User: The target is a Moraxella sulfurtransferase.

Target sequence: MNHLPSLDDDGHLKNHNDWTPKIAQRLADTIGVTLESEHYQIIGEVRAFFETYHHSPSTRPLIKHLMARLPNLDISNQKLQKLFNTGLVARHVNRIAGLPKPPNCL

Starting minibinder: SSKAEALLKKFKKEKLFELYAEFRKKGKIGNLSFIEFLSKIPERYNPKSEEELIEAAKKLFKV

Modelled complex:
């Protein structure tokens, strides 16, 4: 049985410890994204941020963190919008990474 | 890197990421990114299966 763990009302995992790559792909499917190596690199760094700071990064800290950690990916807001097929980058990057919706985010 | 790309061709990226996440959770790989972790696995090990990949990673990171 391949059920999705509990999601909150905004569609984010309620418990980040339930996250797996299969769950990430199921969440990414809802916005038309097939996860590839660059997505996993980004997911890994966002989850590492959460483990360190105990909160999901909002847009500005998210981009700053990814630029510093993944310089070879040329991270920008525009690139993240393209990779994750969304204008709501902080929302959907954290969602696919299995992390709570960041504060003050649509 | 060409090392990380070779592993990504041989193994499912989901399995590689699960291995990375496990080693990171155990504190065995410091602050390595996913690709940096994969790049550290020596090409000479040439793992042919998930079991050989896990054994190579355990040997490299003293697990």
């Amino acid at each position: 049985m391949n059920h999705l763990p509990s999601l909150d009302d905004d569609g984010h995992l309620k418990n980040h410890n339930d996250w797996t790559p299969k769950i990430a792909q199921r969440l990414a499917d809802t916005i038309g994204v097939t996860l590839e190596s660059e997505h996993y690199q980004i997911i890994g760094e966002v989850r590492a941020f959460f483990e360190t700071y105990h909160h999901s990064p909002s847009t500005r800290p998210l981009i700053k963190h990814l630029m510093a950690r993944l310089p070879n990916l040329d991270i920008s807001n525009q690139k993240l919008q393209k990779l994750f097929n969304t204008g709501l980058v902080a929302r959907h990057v954290n969602r696919i990474a299995g992390l709570p919706k960041p504060p003050n985010c649509l | 890197s060409s090392k990380a790309e070779a592993l990504l061709k041989k193994f499912k990226k989901e399995k590689l990421f699960e291995l990375y996440a496990e080693f990171r959770k155990k504190g065995k790989i410091g602050n390595l990114s996913f690709i940096e972790f994969l790049s550290k696995i020596p090409e000479r090990y040439n793992p042919k299966s998930e079991e050989e990949l896990i054994e190579a990673a355990k040997k490299l990171f003293k697990v």

Reply: All structures and binding effects here are computed, not measured, and may be mistaken.

User: Does I35→L + S39→N reduce the binder's affinity for the target?

Reply: No, predicted affinity seems steady. On binder helix 3, leucine rests against target Q41 just as the similarly sized isoleucine does, and position 39 makes no lasting contact either way. The starting design remains the parent.

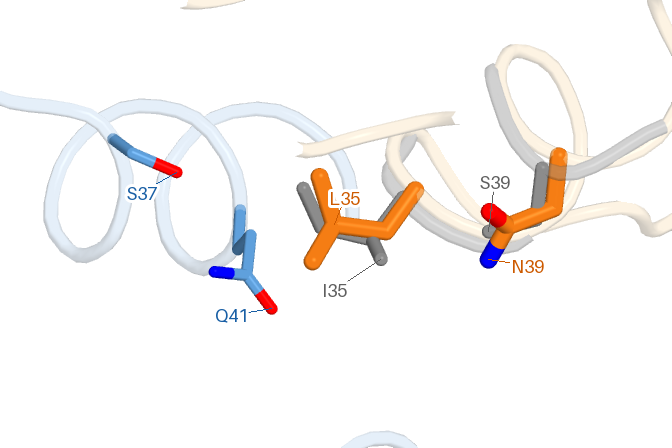
I35→L + S39→N near target S37 and Q41, with old side chains gray, new ones orange and target residues blue. Dashes in these pictures mark polar contacts in a single prediction; the description keeps to bonds found in a majority of the models.

User: Is the K13→E + F34→R + E36→D variant better, worse or the same as the parent?

Reply: Much worse, with no reliable binding arrangement predicted. In the parent, K13 forms a salt bridge with target E36, and both K13 and F34 lie against target Y40. Reversing the lysine's charge probably repels that glutamate, while arginine replaces a nonpolar ring with a charge. The binder's own E36 only grazes target R69.

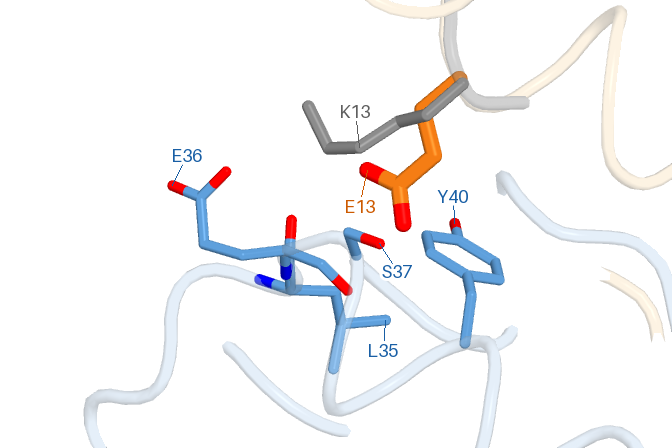
K13→E overlaid on the parent's pose, near target E36 and Y40.

User: Is F17→Y + F34→N predicted to bind more strongly?

Reply: No, it is predicted to bind far more weakly. The parent's F17, on helix 2, nestles against target W19, Y40 and G44. Tyrosine's hydroxyl may fit poorly there, and asparagine cannot reproduce F34's aromatic contact with target Y40. Either could be responsible.

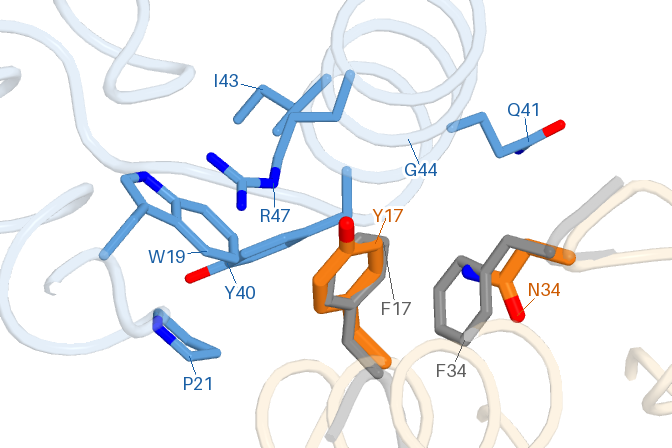
F17→Y + F34→N with target W19, Y40, Q41 and G44.

User: Gain, loss or no change from K13→R + F17→I?

Reply: A large predicted loss. Arginine keeps the positive charge that pairs with target E36, though in a different shape. Isoleucine stays hydrophobic but lacks the flat ring that meets target W19 and Y40. Preserving charge and hydrophobicity is apparently not enough.

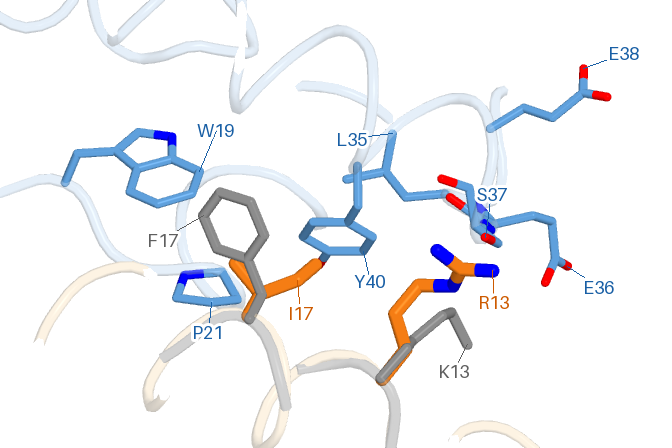
K13→R + F17→I overlaid on the parent's pose, near target W19, E36 and Y40.

User: Does R24→M + S33→N + E36→W reduce affinity?

Reply: Yes, predicted affinity drops sharply. In the parent, R24 brushes target A48 and E51, S33 brushes target E45 and R69, and E36 just reaches that same arginine. Such light contacts do not readily explain the loss, though removing charges near oppositely charged target residues may contribute.

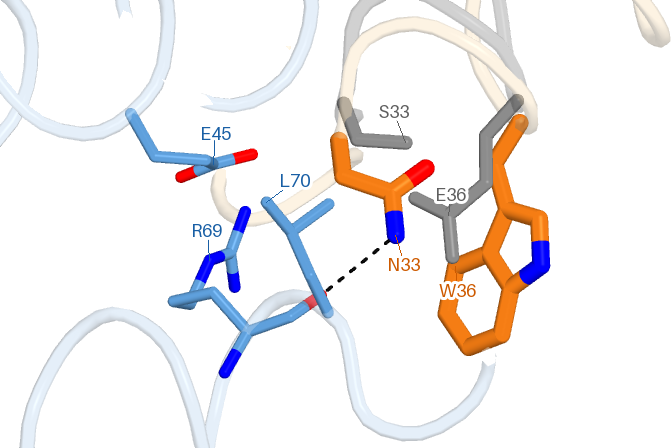
S33→N + E36→W beside target E45, R69 and L70.

User: How does E18→V + S33→D + F34→Y compare with the parent?

Reply: It is predicted to be far worse. Binder E18 leans on target P21, and valine is shorter and less suited to a helix. Aspartate puts a negative charge near target E45, while tyrosine adds a hydroxyl to the ring beside target Y40. Their effects cannot be separated.

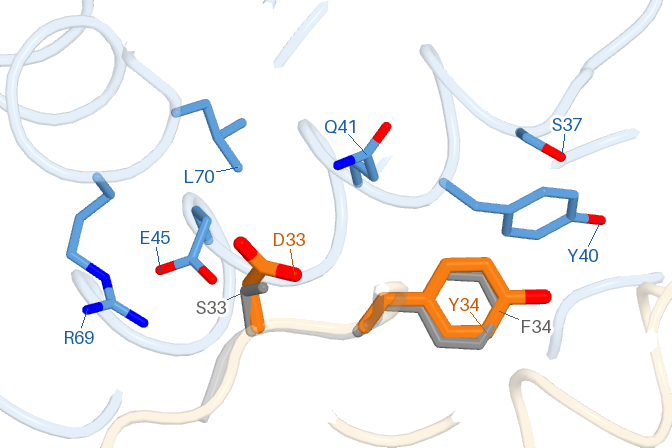
S33→D + F34→Y with target Y40, Q41, E45 and R69.

User: Is E14→Y + N31→Y expected to bind more strongly?

Reply: No, it is expected to bind much more weakly. Binder E14 touches target P21, and loop residue N31 makes a backbone hydrogen bond to target R69. Such a bond need not depend on the side chain, but bulky rings might shift the loop or crowd the proline.

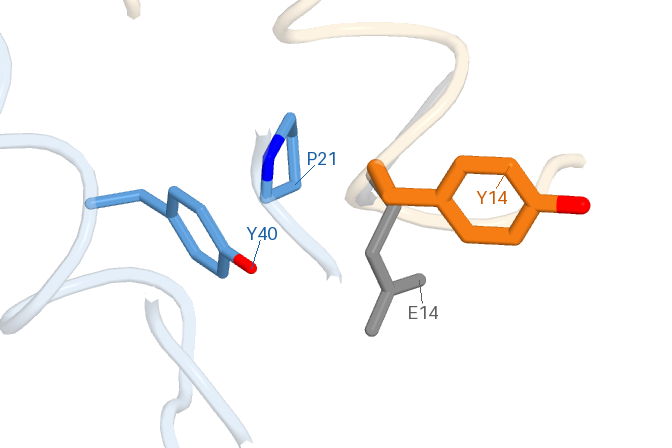
E14→Y overlaid on the parent's pose, beside target P21 and Y40.

User: Gain, loss or no change from R24→L + N31→I + I35→N?

Reply: A heavy loss is predicted. Leucine removes a positive charge near target E51, and asparagine makes the side chain against target Q41 polar. Branched isoleucine may also distort the loop that bonds to target R69.

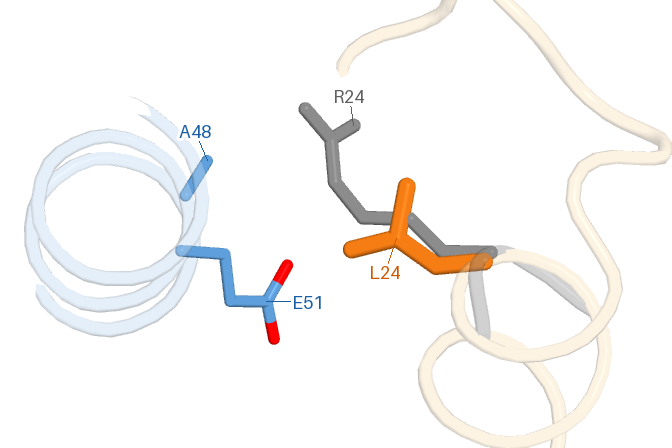
R24→L overlaid on the parent's pose, near target A48 and E51.

User: Does F17→Y + L32→Y + F34→M lower affinity?

Reply: Yes, modelled affinity falls steeply. Both phenylalanines against target Y40 change again, and flexible, nonpolar methionine at 34 does not rescue the combination. Binder L32 only skims target R69, so the phenylalanine replacements are the likelier cause.

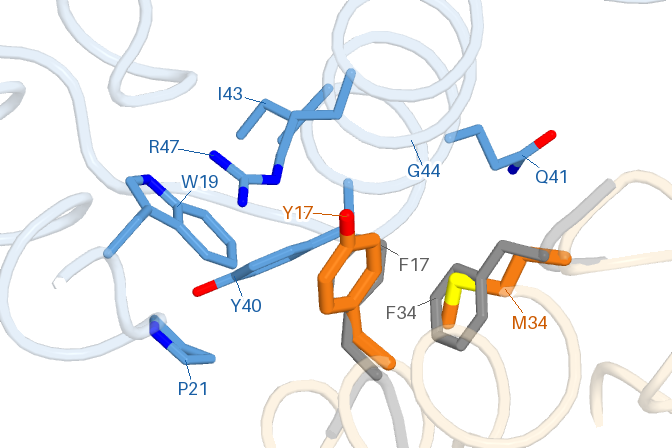
F17→Y + F34→M with target W19, Y40, Q41 and G44.

User: Is E18→I + N31→T + L32→K better, worse or the same as the parent?

Reply: Much worse, by prediction. Lysine brings a positive charge near target R69, which could repel the loop hydrogen-bonded to it. Threonine alters that same loop, and isoleucine replaces a glutamate resting on target P21.

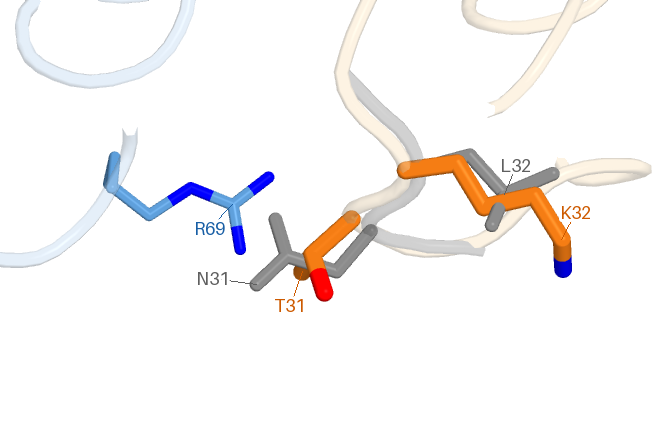
N31→T + L32→K overlaid on the parent's pose, beside target R69.

User: Is F17→W + E18→K + E36→H predicted to bind more tightly?

Reply: No, predicted binding is far weaker. Tryptophan may be too large for the space F17 fills over target G44. The variant also reverses a charge beside target P21 and removes one near target R69, so ring size is only one possible explanation.

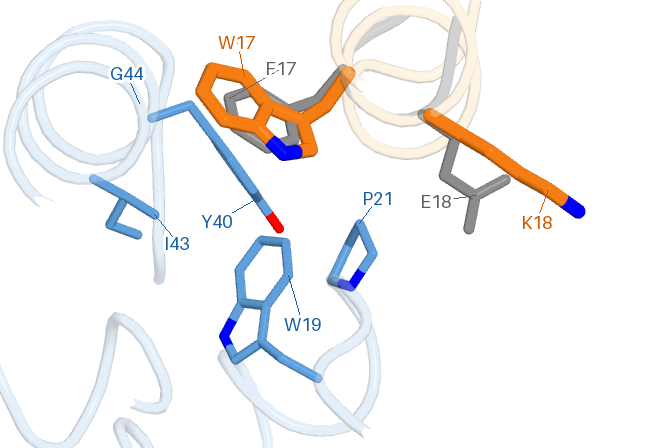
F17→W + E18→K overlaid on the parent's pose, with target W19, P21, Y40 and G44.

User: Gain, loss or no change from R24→K + N31→W?

Reply: A large computed loss. Lysine retains the charge near target E51, with less reach. Tryptophan is the more drastic mutation, and may disrupt the loop geometry behind the hydrogen bond to target R69.

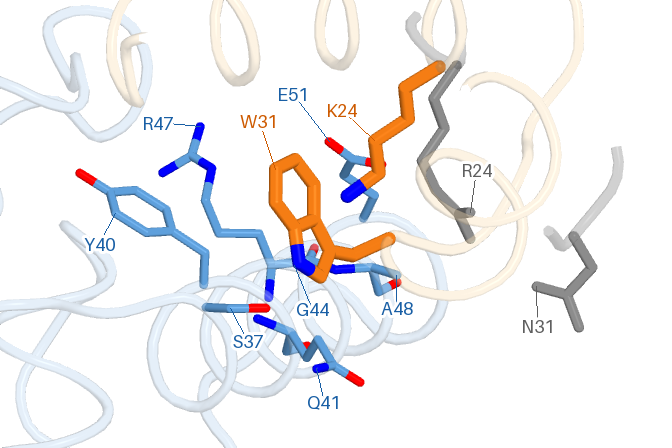
R24→K + N31→W overlaid on the parent's pose, with target Q41, G44, A48 and E51.

User: Does E14→L + F17→Q + I35→Y reduce affinity?

Reply: Yes, predicted affinity decreases greatly. Polar glutamine is probably a poor substitute for the ring against target W19 and Y40. That could mask whatever leucine does beside target P21, or tyrosine beside target Q41.

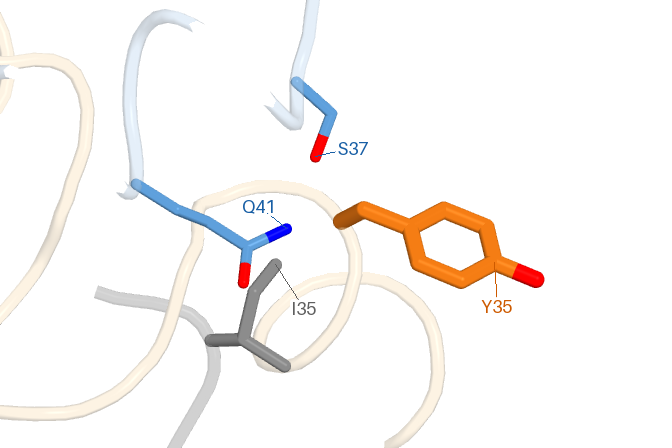
I35→Y overlaid on the parent's pose, near target S37 and Q41.

User: Is E14→V + F17→S + R24→Y better, worse or the same?

Reply: Far worse in the prediction. Serine would leave most of F17's space against target W19, Y40 and G44 empty. The accompanying mutations remove charged side chains near target P21 and E51, and may add to the damage.

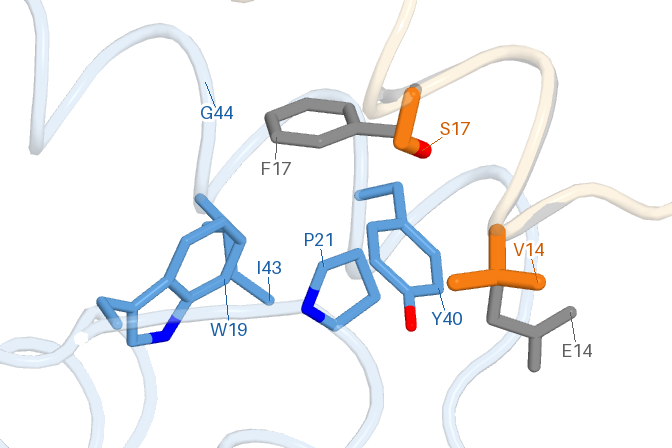
E14→V + F17→S overlaid on the parent's pose, with target W19, P21 and Y40.

User: Is K13→M + F17→N + I35→L predicted to bind more strongly?

Reply: No, it is predicted to bind much more weakly. Methionine cannot form the salt bridge to target E36, and asparagine gives up the aromatic packing on target W19 and Y40. Since I35→L is tolerated alongside S39→N, the helix 2 mutations are the likely cause.

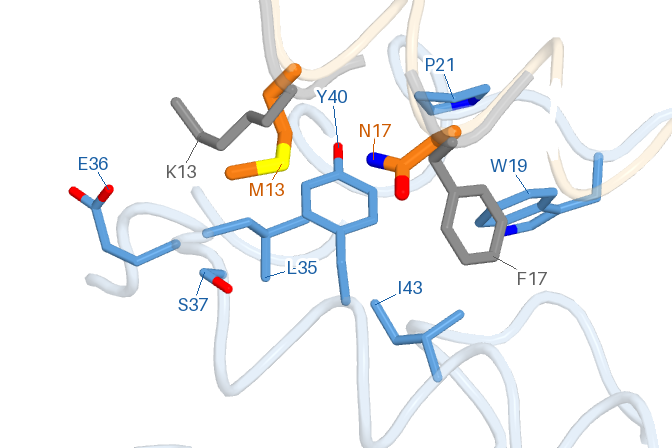
K13→M + F17→N overlaid on the parent's pose, with target W19, E36 and Y40.

User: Gain, loss or no change from I35→L + S39→N + E51→K?

Reply: A predicted gain, and this variant becomes the parent. Position 35 still meets target Q41, and 39 still has no steady partner. Those mutations together are neutral, which points to E51→K on binder helix 4. Neither residue at 51 holds a target contact, so contacts do not explain the gain. Longer-range electrostatics or an effect on the binder's fold might.

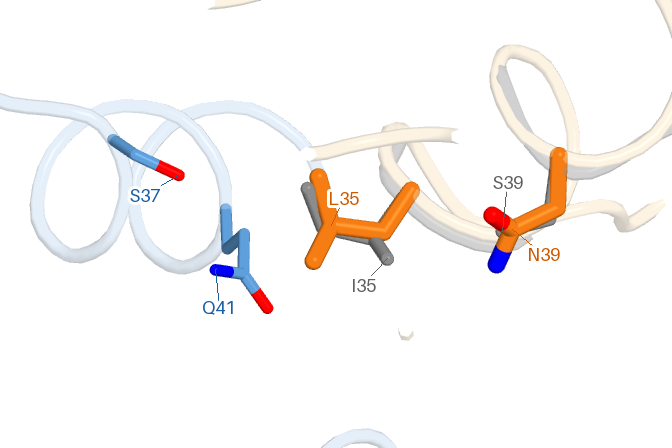
I35→L + S39→N beside target S37 and Q41.

User: Does L32→M + L35→F reduce affinity relative to this parent?

Reply: No, predicted affinity rises greatly, and both mutations are kept. Where L35 meets only target Q41, phenylalanine also covers target S37. Binder L8 now reaches S37 too, and binder F34 gains contact with Q41. Methionine at 32 grazes target R69 much as leucine does. The broader ring plausibly fills out the interface, although neither mutation is tested alone.

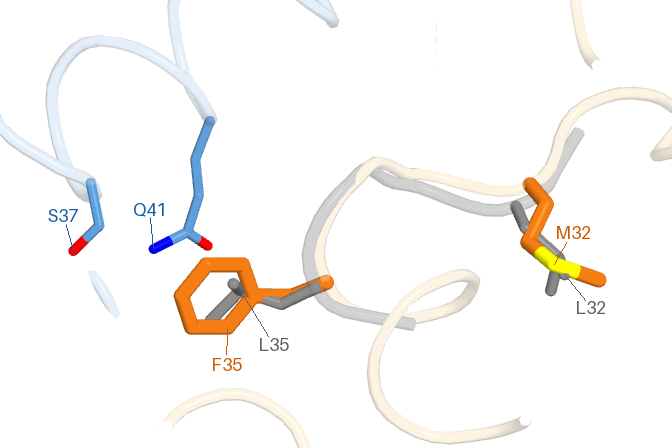
L32→M + L35→F with target S37 and Q41.

User: Which design is best overall, and what does this target want from a binder?

Reply: The best carries L32→M + I35→F + S39→N + E51→K and is predicted to bind far better than the start, with a confidently modelled interface.

Final sequence: SSKAEALLKKFKKEKLFELYAEFRKKGKIGNMSFFEFLNKIPERYNPKSEKELIEAAKKLFKV

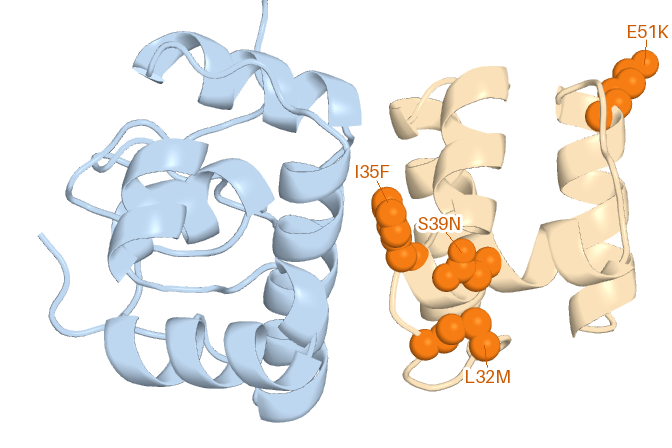
The whole final complex, with the target pale blue, the binder pale orange and side chains that differ from the start as orange spheres.

The predictions favor a core of binder phenylalanines: F17 against target W19, Y40 and G44, F34 against target Y40 and Q41, and F35 against target S37 and Q41, with nonpolar binder L8 alongside. Around them, positively charged K13 and R24 form salt bridges with target E36 and E51 respectively. The binder's long E14 and E18 side chains rest on target P21, and its small, polar N31 makes the backbone hydrogen bond to target R69. Outside these contacts, lysine is favored over glutamate at binder position 51.

The predictions disfavor every variant that replaces binder K13, F17, N31 or F34, even with similar side chains, though each such mutation comes with others. They suggest keeping those residues, avoiding like charges opposite the target's charged groups, and extending nonpolar packing toward target S37 and Q41.